# Designing a minibinder against an Aspergillus Y3-like protein

The target is a glycan binding protein Y3-like domain-containing protein from Aspergillus.

Target sequence: MYFTGLSVLAVALALPNFALSKPHCESSAVEPWRYEAGRSAAAHGIDKWCNNIAPSRFNAEQEVKICLEVDAGSRNLNLWFKNTNHHKADLSIDYCKSLLKAIVDSCTGVGYDNTNSGWYGRAYSANTCIV

Starting minibinder, 86 residues: MRRIRLEIPREQRREAERAIRRAARRLERAARRAGDRGRVTARVASEDDRNVVFEVTLDAPSVDPGQFLKLLLQIEPNLTINAVFV

A model of the two together, with the target as the first chain:
Amino acid sequence: MYFTGLSVLAVALALPNFALSKPHCESSAVEPWRYEAGRSAAAHGIDKWCNNIAPSRFNAEQEVKICLEVDAGSRNLNLWFKNTNHHKADLSIDYCKSLLKAIVDSCTGVGYDNTNSGWYGRAYSANTCIV
Amino acid sequence: MRRIRLEIPREQRREAERAIRRAARRLERAARRAGDRGRVTARVASEDDRNVVFEVTLDAPSVDPGQFLKLLLQIEPNLTINAVFV
Repeated sequence: MYFTGLSVLAVALALPNFALSKPHCESSAVEPWRYEAGRSAAAHGIDKWCNNIAPSRFNAEQEVKICLEVDAGSRNLNLWFKNTNHHKADLSIDYCKSLLKAIVDSCTGVGYDNTNSGWYGRAYSANTCIV
Repeated sequence: MRRIRLEIPREQRREAERAIRRAARRLERAARRAGDRGRVTARVASEDDRNVVFEVTLDAPSVDPGQFLKLLLQIEPNLTINAVFV
């Protein structure tokens, strides 16, 4: 049984379904996610956004970019989500939240994750919304 | 009253206009069923060589801007959208 248990662990380590990517963080002039209040505000915005945009089906290479005004004092959260597959893919609420929150939890104000699961996510804090 | 600015590639303008109109009418009907008589309206705010910007006005308190965007993508999933929520 310990061999089966080790084989399960080894199988888990050998299985292609590892959590494979990590966010890449970029330099930012403002770093609101260094602080719990900033991370919490971003996470709250991500929850609201993902609850509204998902579940949804994205065509191949389809992307959505949004900017949320999260503080009257001019903190804005910019979010970008893209299906990088060459086929349609479904965006679930839970995956939307986990991908974007991982960026906020790992970075200080700007980051992205080009996942091996066919999704690209980017989050950044900025003073203005660009449209 | 809330507004959304939607920046969409110029080559998708016609599909976007149709999808925006359909999404607005469906949300107004859903709002009316909930007792909300507000309006969802849209206009072309600007256009250049690469992009058209639509401004959608949500004068219907029961309608959340994310609901509009979700419905827009359901109606026309090929759209590339940059959205700013004001």

The target's site includes a helix carrying Trp49, Asn52 and Ile53, then loops and strands running from Ala54 to Cys67, along with Lys88 and Val131. The binder meets it mainly through helix 2, strand 4 and adjoining loops. Residues below belong to the binder unless marked as the target's.

Every structure and outcome here is computed, and none comes from a binding measurement.

## Round 1: Asn82Ser

Problem: Asn82, on strand 4, rests against target Lys65. What does a shorter serine do?

Solution: The substitution is predicted to be neutral. Serine only grazes target Lys65 and Val131, suggesting that the original packing contributes little.

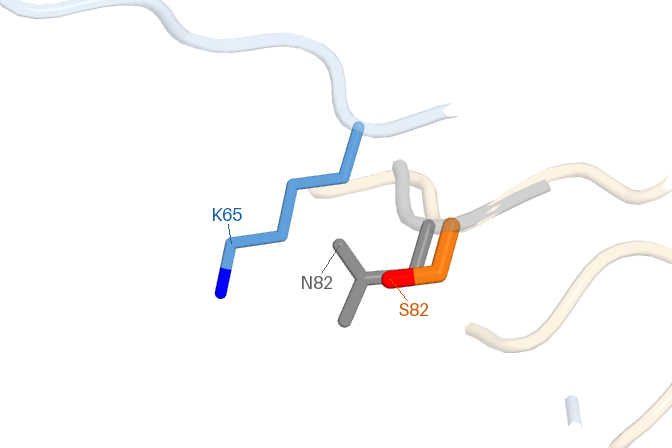
Asn82Ser beside target Lys65, with the old side chain gray, the new one orange and the target's residues blue. The close-ups each come from a single predicted structure, whose polar contacts are dashed; the discussion ignores those that don't recur across predictions.

## Round 2: Asn82Gln

Problem: What if the same asparagine beside target Lys65 becomes a longer glutamine?

Solution: Predicted binding is about the same. Glutamine still meets target Lys65, and the position seems to tolerate polar side chains of different lengths.

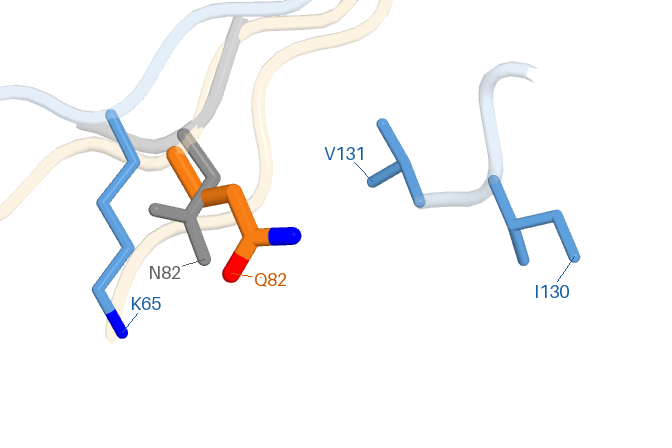
Asn82Gln with target Lys65, Ile130 and Val131.

## Round 3: Leu69Ile

Problem: Leu69, in helix 2, lies against target Trp49 and Ile53. How does its isomer isoleucine fare?

Solution: The calculation has no clear preference, so the starting design stays. Isoleucine keeps both contacts, probably because either hydrophobic shape suits this patch.

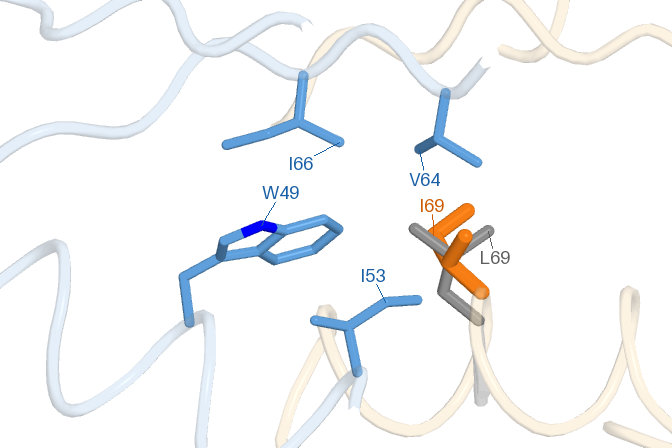
Leu69Ile with target Trp49, Ile53, Val64 and Ile66.

## Round 4: Lys70Ile

Problem: Lys70, in helix 2, touches target Asn52 and Ile53 and hydrogen-bonds to the backbone of target Ala54. What happens with isoleucine?

Solution: It is predicted to weaken binding, and no reliable pose emerges. Isoleucine's side chain cannot donate a hydrogen bond, which may be the cause.

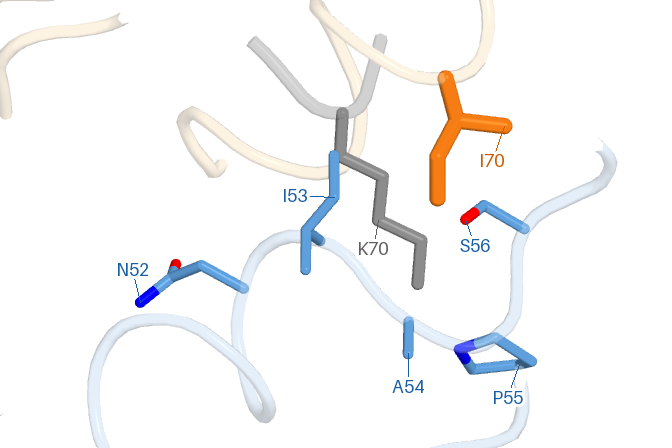
Lys70Ile with target Asn52, Ile53 and Ala54.

## Round 5: Lys70Leu and Leu73Phe

Problem: Lys70 bonds to target Ala54, while Leu73, a helical turn away, contacts target Val64. What do leucine and phenylalanine do in their places?

Solution: The pair is disfavored by the calculation, which cannot place the binder confidently. Losing lysine's amino group may again matter, though phenylalanine's bulk could contribute.

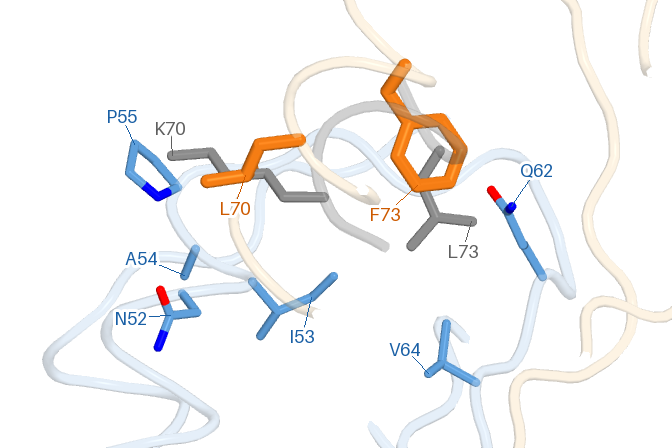
Lys70Leu and Leu73Phe with target Ile53, Ala54, Gln62 and Val64.

## Round 6: Lys70Ile and Ile81Tyr

Problem: Ile81, on strand 4, brushes target Glu63, Val64 and Lys65. What if it becomes tyrosine while isoleucine replaces Lys70 beside target Ala54?

Solution: This variant is predicted to bind more weakly. Its pose is uncertain, and since Lys70Ile is disfavored alone, tyrosine's part is unclear.

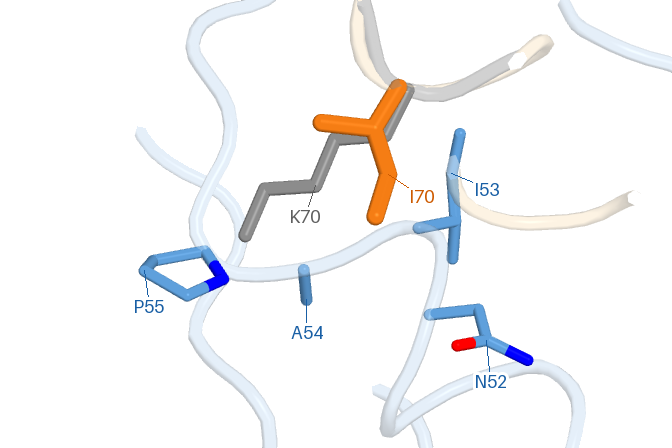
Lys70Ile, laid onto the earlier pose, with target Asn52, Ile53 and Ala54.

## Round 7: Leu73Lys and Thr80Asn

Problem: Leu73 contacts target Val64, and Thr80, on strand 4, has no steady partner. What follows when they become lysine and asparagine?

Solution: Together they are predicted to strengthen binding greatly, giving the best design so far. The pose shifts, with Lys73 hydrogen-bonding to the backbone of target Arg57 and Asn80 to target Asn59. The backbones of Leu79 and Ile81 gain bonds to target Asn59 and Gln62, respectively.

This polar stretch seems to reward hydrogen-bonding partners, and lysine has the reach to find a backbone carbonyl. Neither substitution can be credited alone.

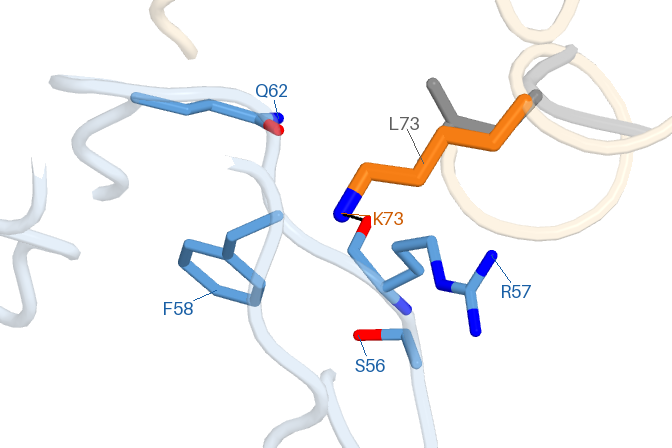
Leu73Lys, the old binder laid onto the new pose, with target Arg57, Phe58 and Gln62.

## Round 8: Phe85Leu

Problem: Phe85, on strand 4, now lies against target Ile53 and Ile66, its backbone paired with target Lys65 and Cys67. How does a smaller leucine fare?

Solution: Leucine is predicted to be beneficial and is carried forward. It keeps the backbone pairing and the contact with target Ile66, while Leu69 gains contacts with target Ile53 and Val64. Removing the ring may let helix 2 settle against this hydrophobic patch.

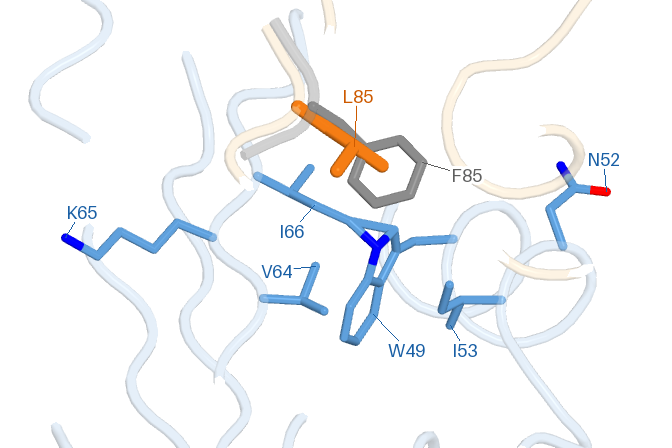
Phe85Leu with target Trp49, Ile53, Val64 and Ile66.

## Round 9: Asn80Gln and Leu85Gln

Problem: Asn80 bonds to target Asn59, and Leu85 touches target Ile66. What does glutamine at both positions do?

Solution: The pair is predicted to be very harmful, leaving no dependable pose. A longer amide may overshoot target Asn59, or a polar group may suit the hydrophobic patch poorly.

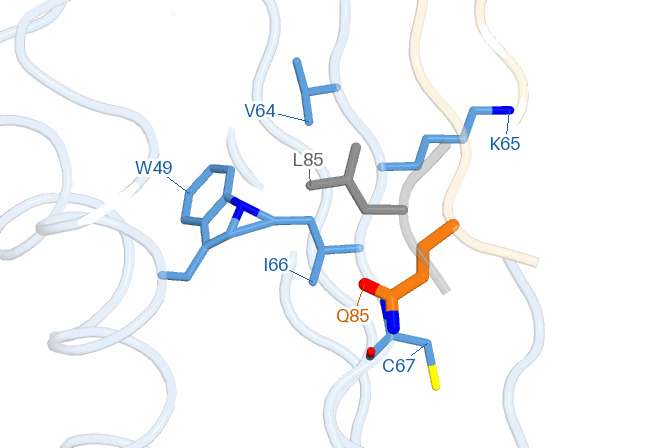
Leu85Gln, laid onto the earlier pose, with target Trp49, Val64 and Ile66.

## Round 10: Pro77Ser

Problem: Pro77, in the loop before strand 4, only skims target Asn59. What happens with serine?

Solution: The calculation favors serine, which joins the best design so far. Its contact stays just as faint and does not explain the gain. Freed from proline's ring, the loop may adjust more easily.

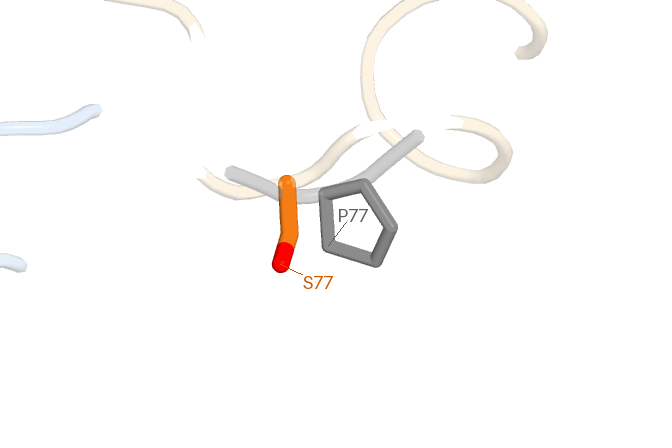
Pro77Ser, with no target residue close enough to draw.

## Round 11: Ile81Val and Val84Thr

Problem: On strand 4, Ile81 grazes target Gln62 and Glu63, while Val84 rests on target Lys65 and Val131. What if they become valine and threonine?

Solution: Much weaker binding is predicted. The contacts do not explain it, since Thr84 keeps both partners and Val81 makes a backbone hydrogen bond to target Gln62. Lost hydrophobic surface at either position might matter.

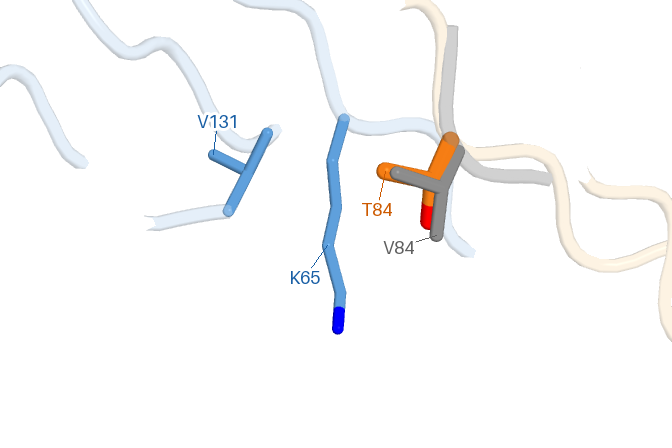
Val84Thr with target Lys65 and Val131.

## Round 12: Leu79Val and Leu85Met

Problem: The loop residue Leu79 bonds through its backbone to target Asn59 and Gln62, and Leu85 now touches target Trp49 and Ile66. How do valine and methionine compare?

Solution: They are predicted to be strongly deleterious together. Val79 loses target Gln62, Met85 loses target Trp49, and Asp64 and Gln67 lose contacts with target Asn52. Shape may matter as well as hydrophobicity, though either substitution could be responsible.

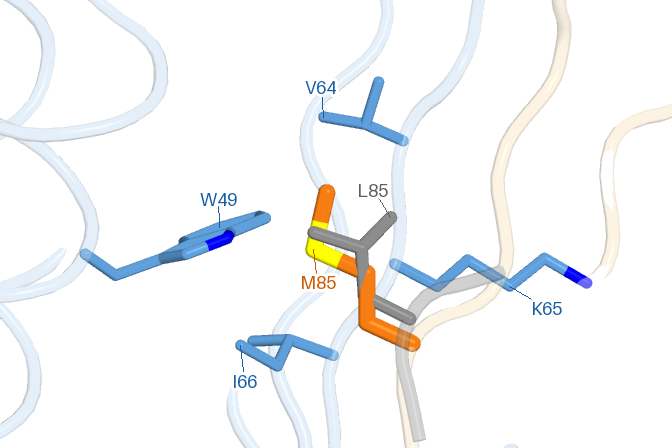
Leu85Met with target Trp49, Val64 and Ile66.

## Round 13: Pro65Lys and Glu76Met

Problem: Neither Pro65, in helix 2, nor Glu76, in the following loop, steadily touches the target. What do lysine and methionine do there?

Solution: The calculation strongly disfavors the pair and finds no trustworthy pose. An effect on the binder's own shape or charge is possible.

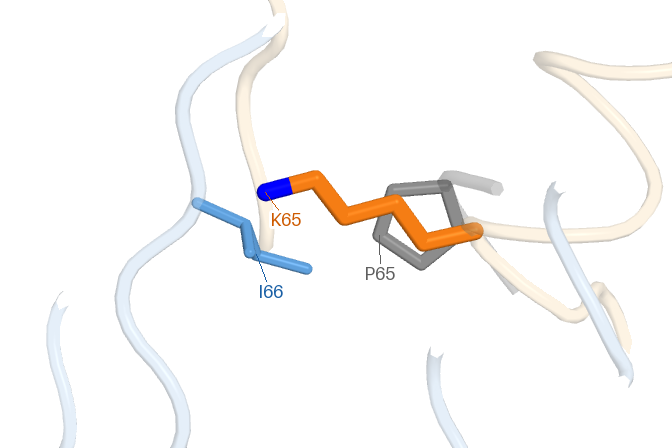
Pro65Lys, laid onto the earlier pose, with target Ile66.

## Round 14: Glu76Met

Problem: What if only Glu76, which has no steady target partner, becomes methionine?

Solution: This alone is predicted to weaken binding greatly. Methionine finds no partner either, but the pose shifts, and Asp64 and Gln67 lose contacts with target Asn52. Glutamate may help position the binder indirectly.

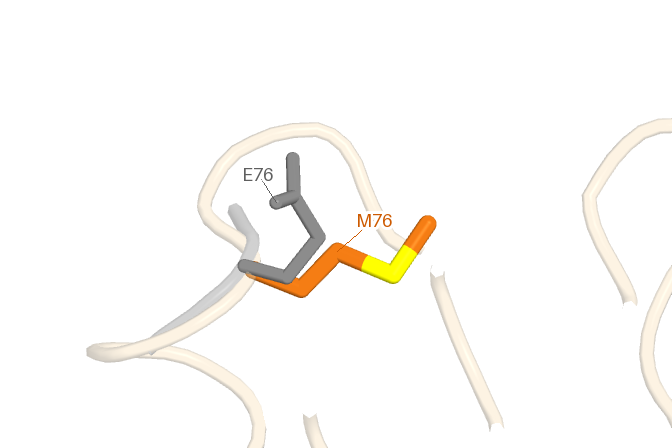
Glu76Met, the old binder laid onto the new pose, with no target residue close enough to draw.

## Round 15: Glu7Arg

Problem: Glu7, on strand 1, initially touches target Val131 but now has no steady contact. What does reversing its charge with arginine do?

Solution: The variant is predicted to bind far more weakly. No reliable pose is available to explain why, though altered electrostatics may contribute.

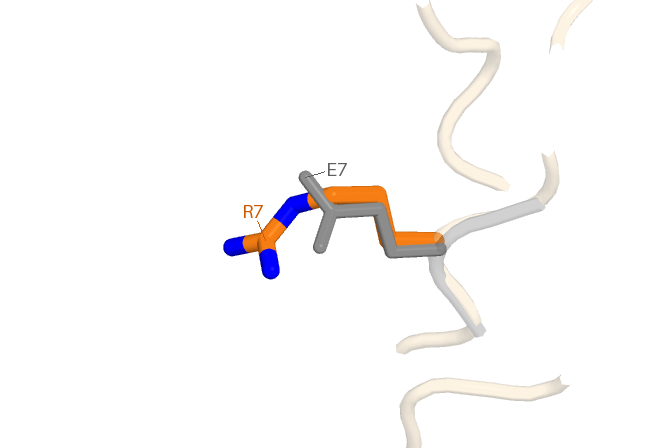
Glu7Arg, laid onto the earlier pose, with no target residue close enough to draw.

## Round 16: Glu76Met and Asn78Gly

Problem: Glu76 lacks a steady partner, while its loop neighbor Asn78 hydrogen-bonds to target Lys88. What if they become methionine and glycine?

Solution: The combination is predicted to be very harmful. Gly78 loses that bond, the pose shifts, and Arg2 sits near the like charge of target Lys48. Glu76Met may suffice to explain the outcome, so glycine's share is unknown.

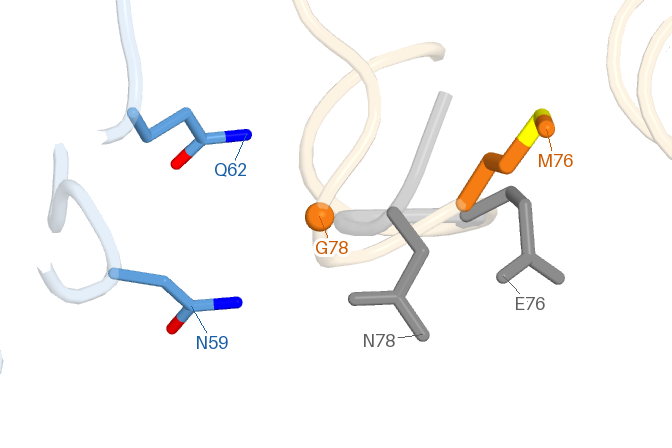
Asn78Gly and Glu76Met, the old binder laid onto the new pose, with target Asn59 and Gln62.

## Round 17: Glu76Met and Asn82Ser

Problem: Asn82 now hydrogen-bonds to the backbone of target Glu63. What if it becomes serine while methionine replaces the unpartnered Glu76?

Solution: The pair is strongly disfavored by the calculation. Ser82 loses the bond, the pose shifts, and Leu69 trades target Ile53 and Val64 for target Trp49. Glu76Met is the likelier cause, although serine's predicted neutrality in round 1 belongs to a different pose.

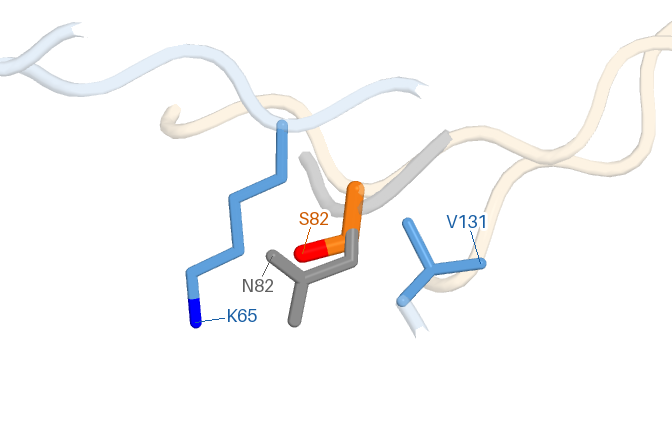
Asn82Ser, the old binder laid onto the new pose, with target Lys65 and Val131.

## The final design

The best design overall comes from round 10 and carries Leu73Lys, Pro77Ser, Thr80Asn and Phe85Leu. It is predicted to bind far more tightly than the start, with a confidently modelled interface.

Final sequence: MRRIRLEIPREQRREAERAIRRAARRLERAARRAGDRGRVTARVASEDDRNVVFEVTLDAPSVDPGQFLKLLKQIESNLNINAVLV

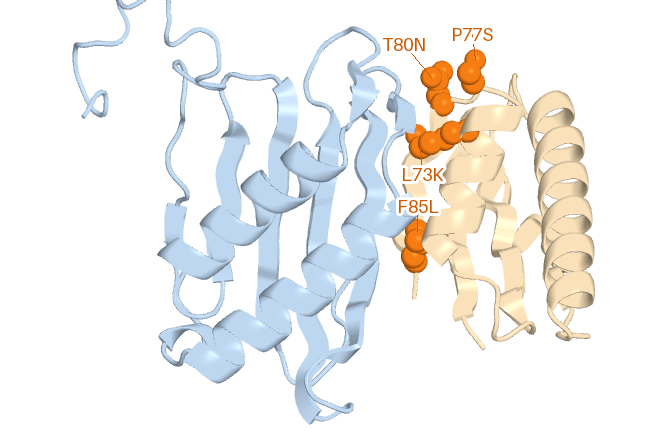
The final complex, with the target pale blue, the binder pale orange and side chains that differ from the start as orange spheres.

## What this target wants from a binder

The predictions favor strand pairing supported by hydrophobic packing. The backbones of Ala83 and Leu85 pair with target Glu63, Lys65 and Cys67. Leucine is preferred to phenylalanine at position 85, where it meets target Trp49 and Ile66. Leu69 covers target Ile53 and Val64, and Val84 rests on target Lys65 and Val131.

Around this core, the predictions favor polar side chains. Lys70 and Lys73 reach the target's backbone at Ala54 and Arg57, and Asn80 bonds to target Asn59. In the final model, Asp64 and Gln67 also hold target Asn52, Asn78 bonds to target Lys88, and Asn82 to target Glu63. Serine is preferred to proline at loop position 77.

The calculations argue against hydrophobic replacements for Lys70, and against Glu76Met and Glu7Arg, even though neither glutamate steadily touches the target. Glutamine at 80, glutamine or methionine at 85, valine at 79 or 81, and threonine at 84 deserve caution, though each is disfavored only as part of a pair.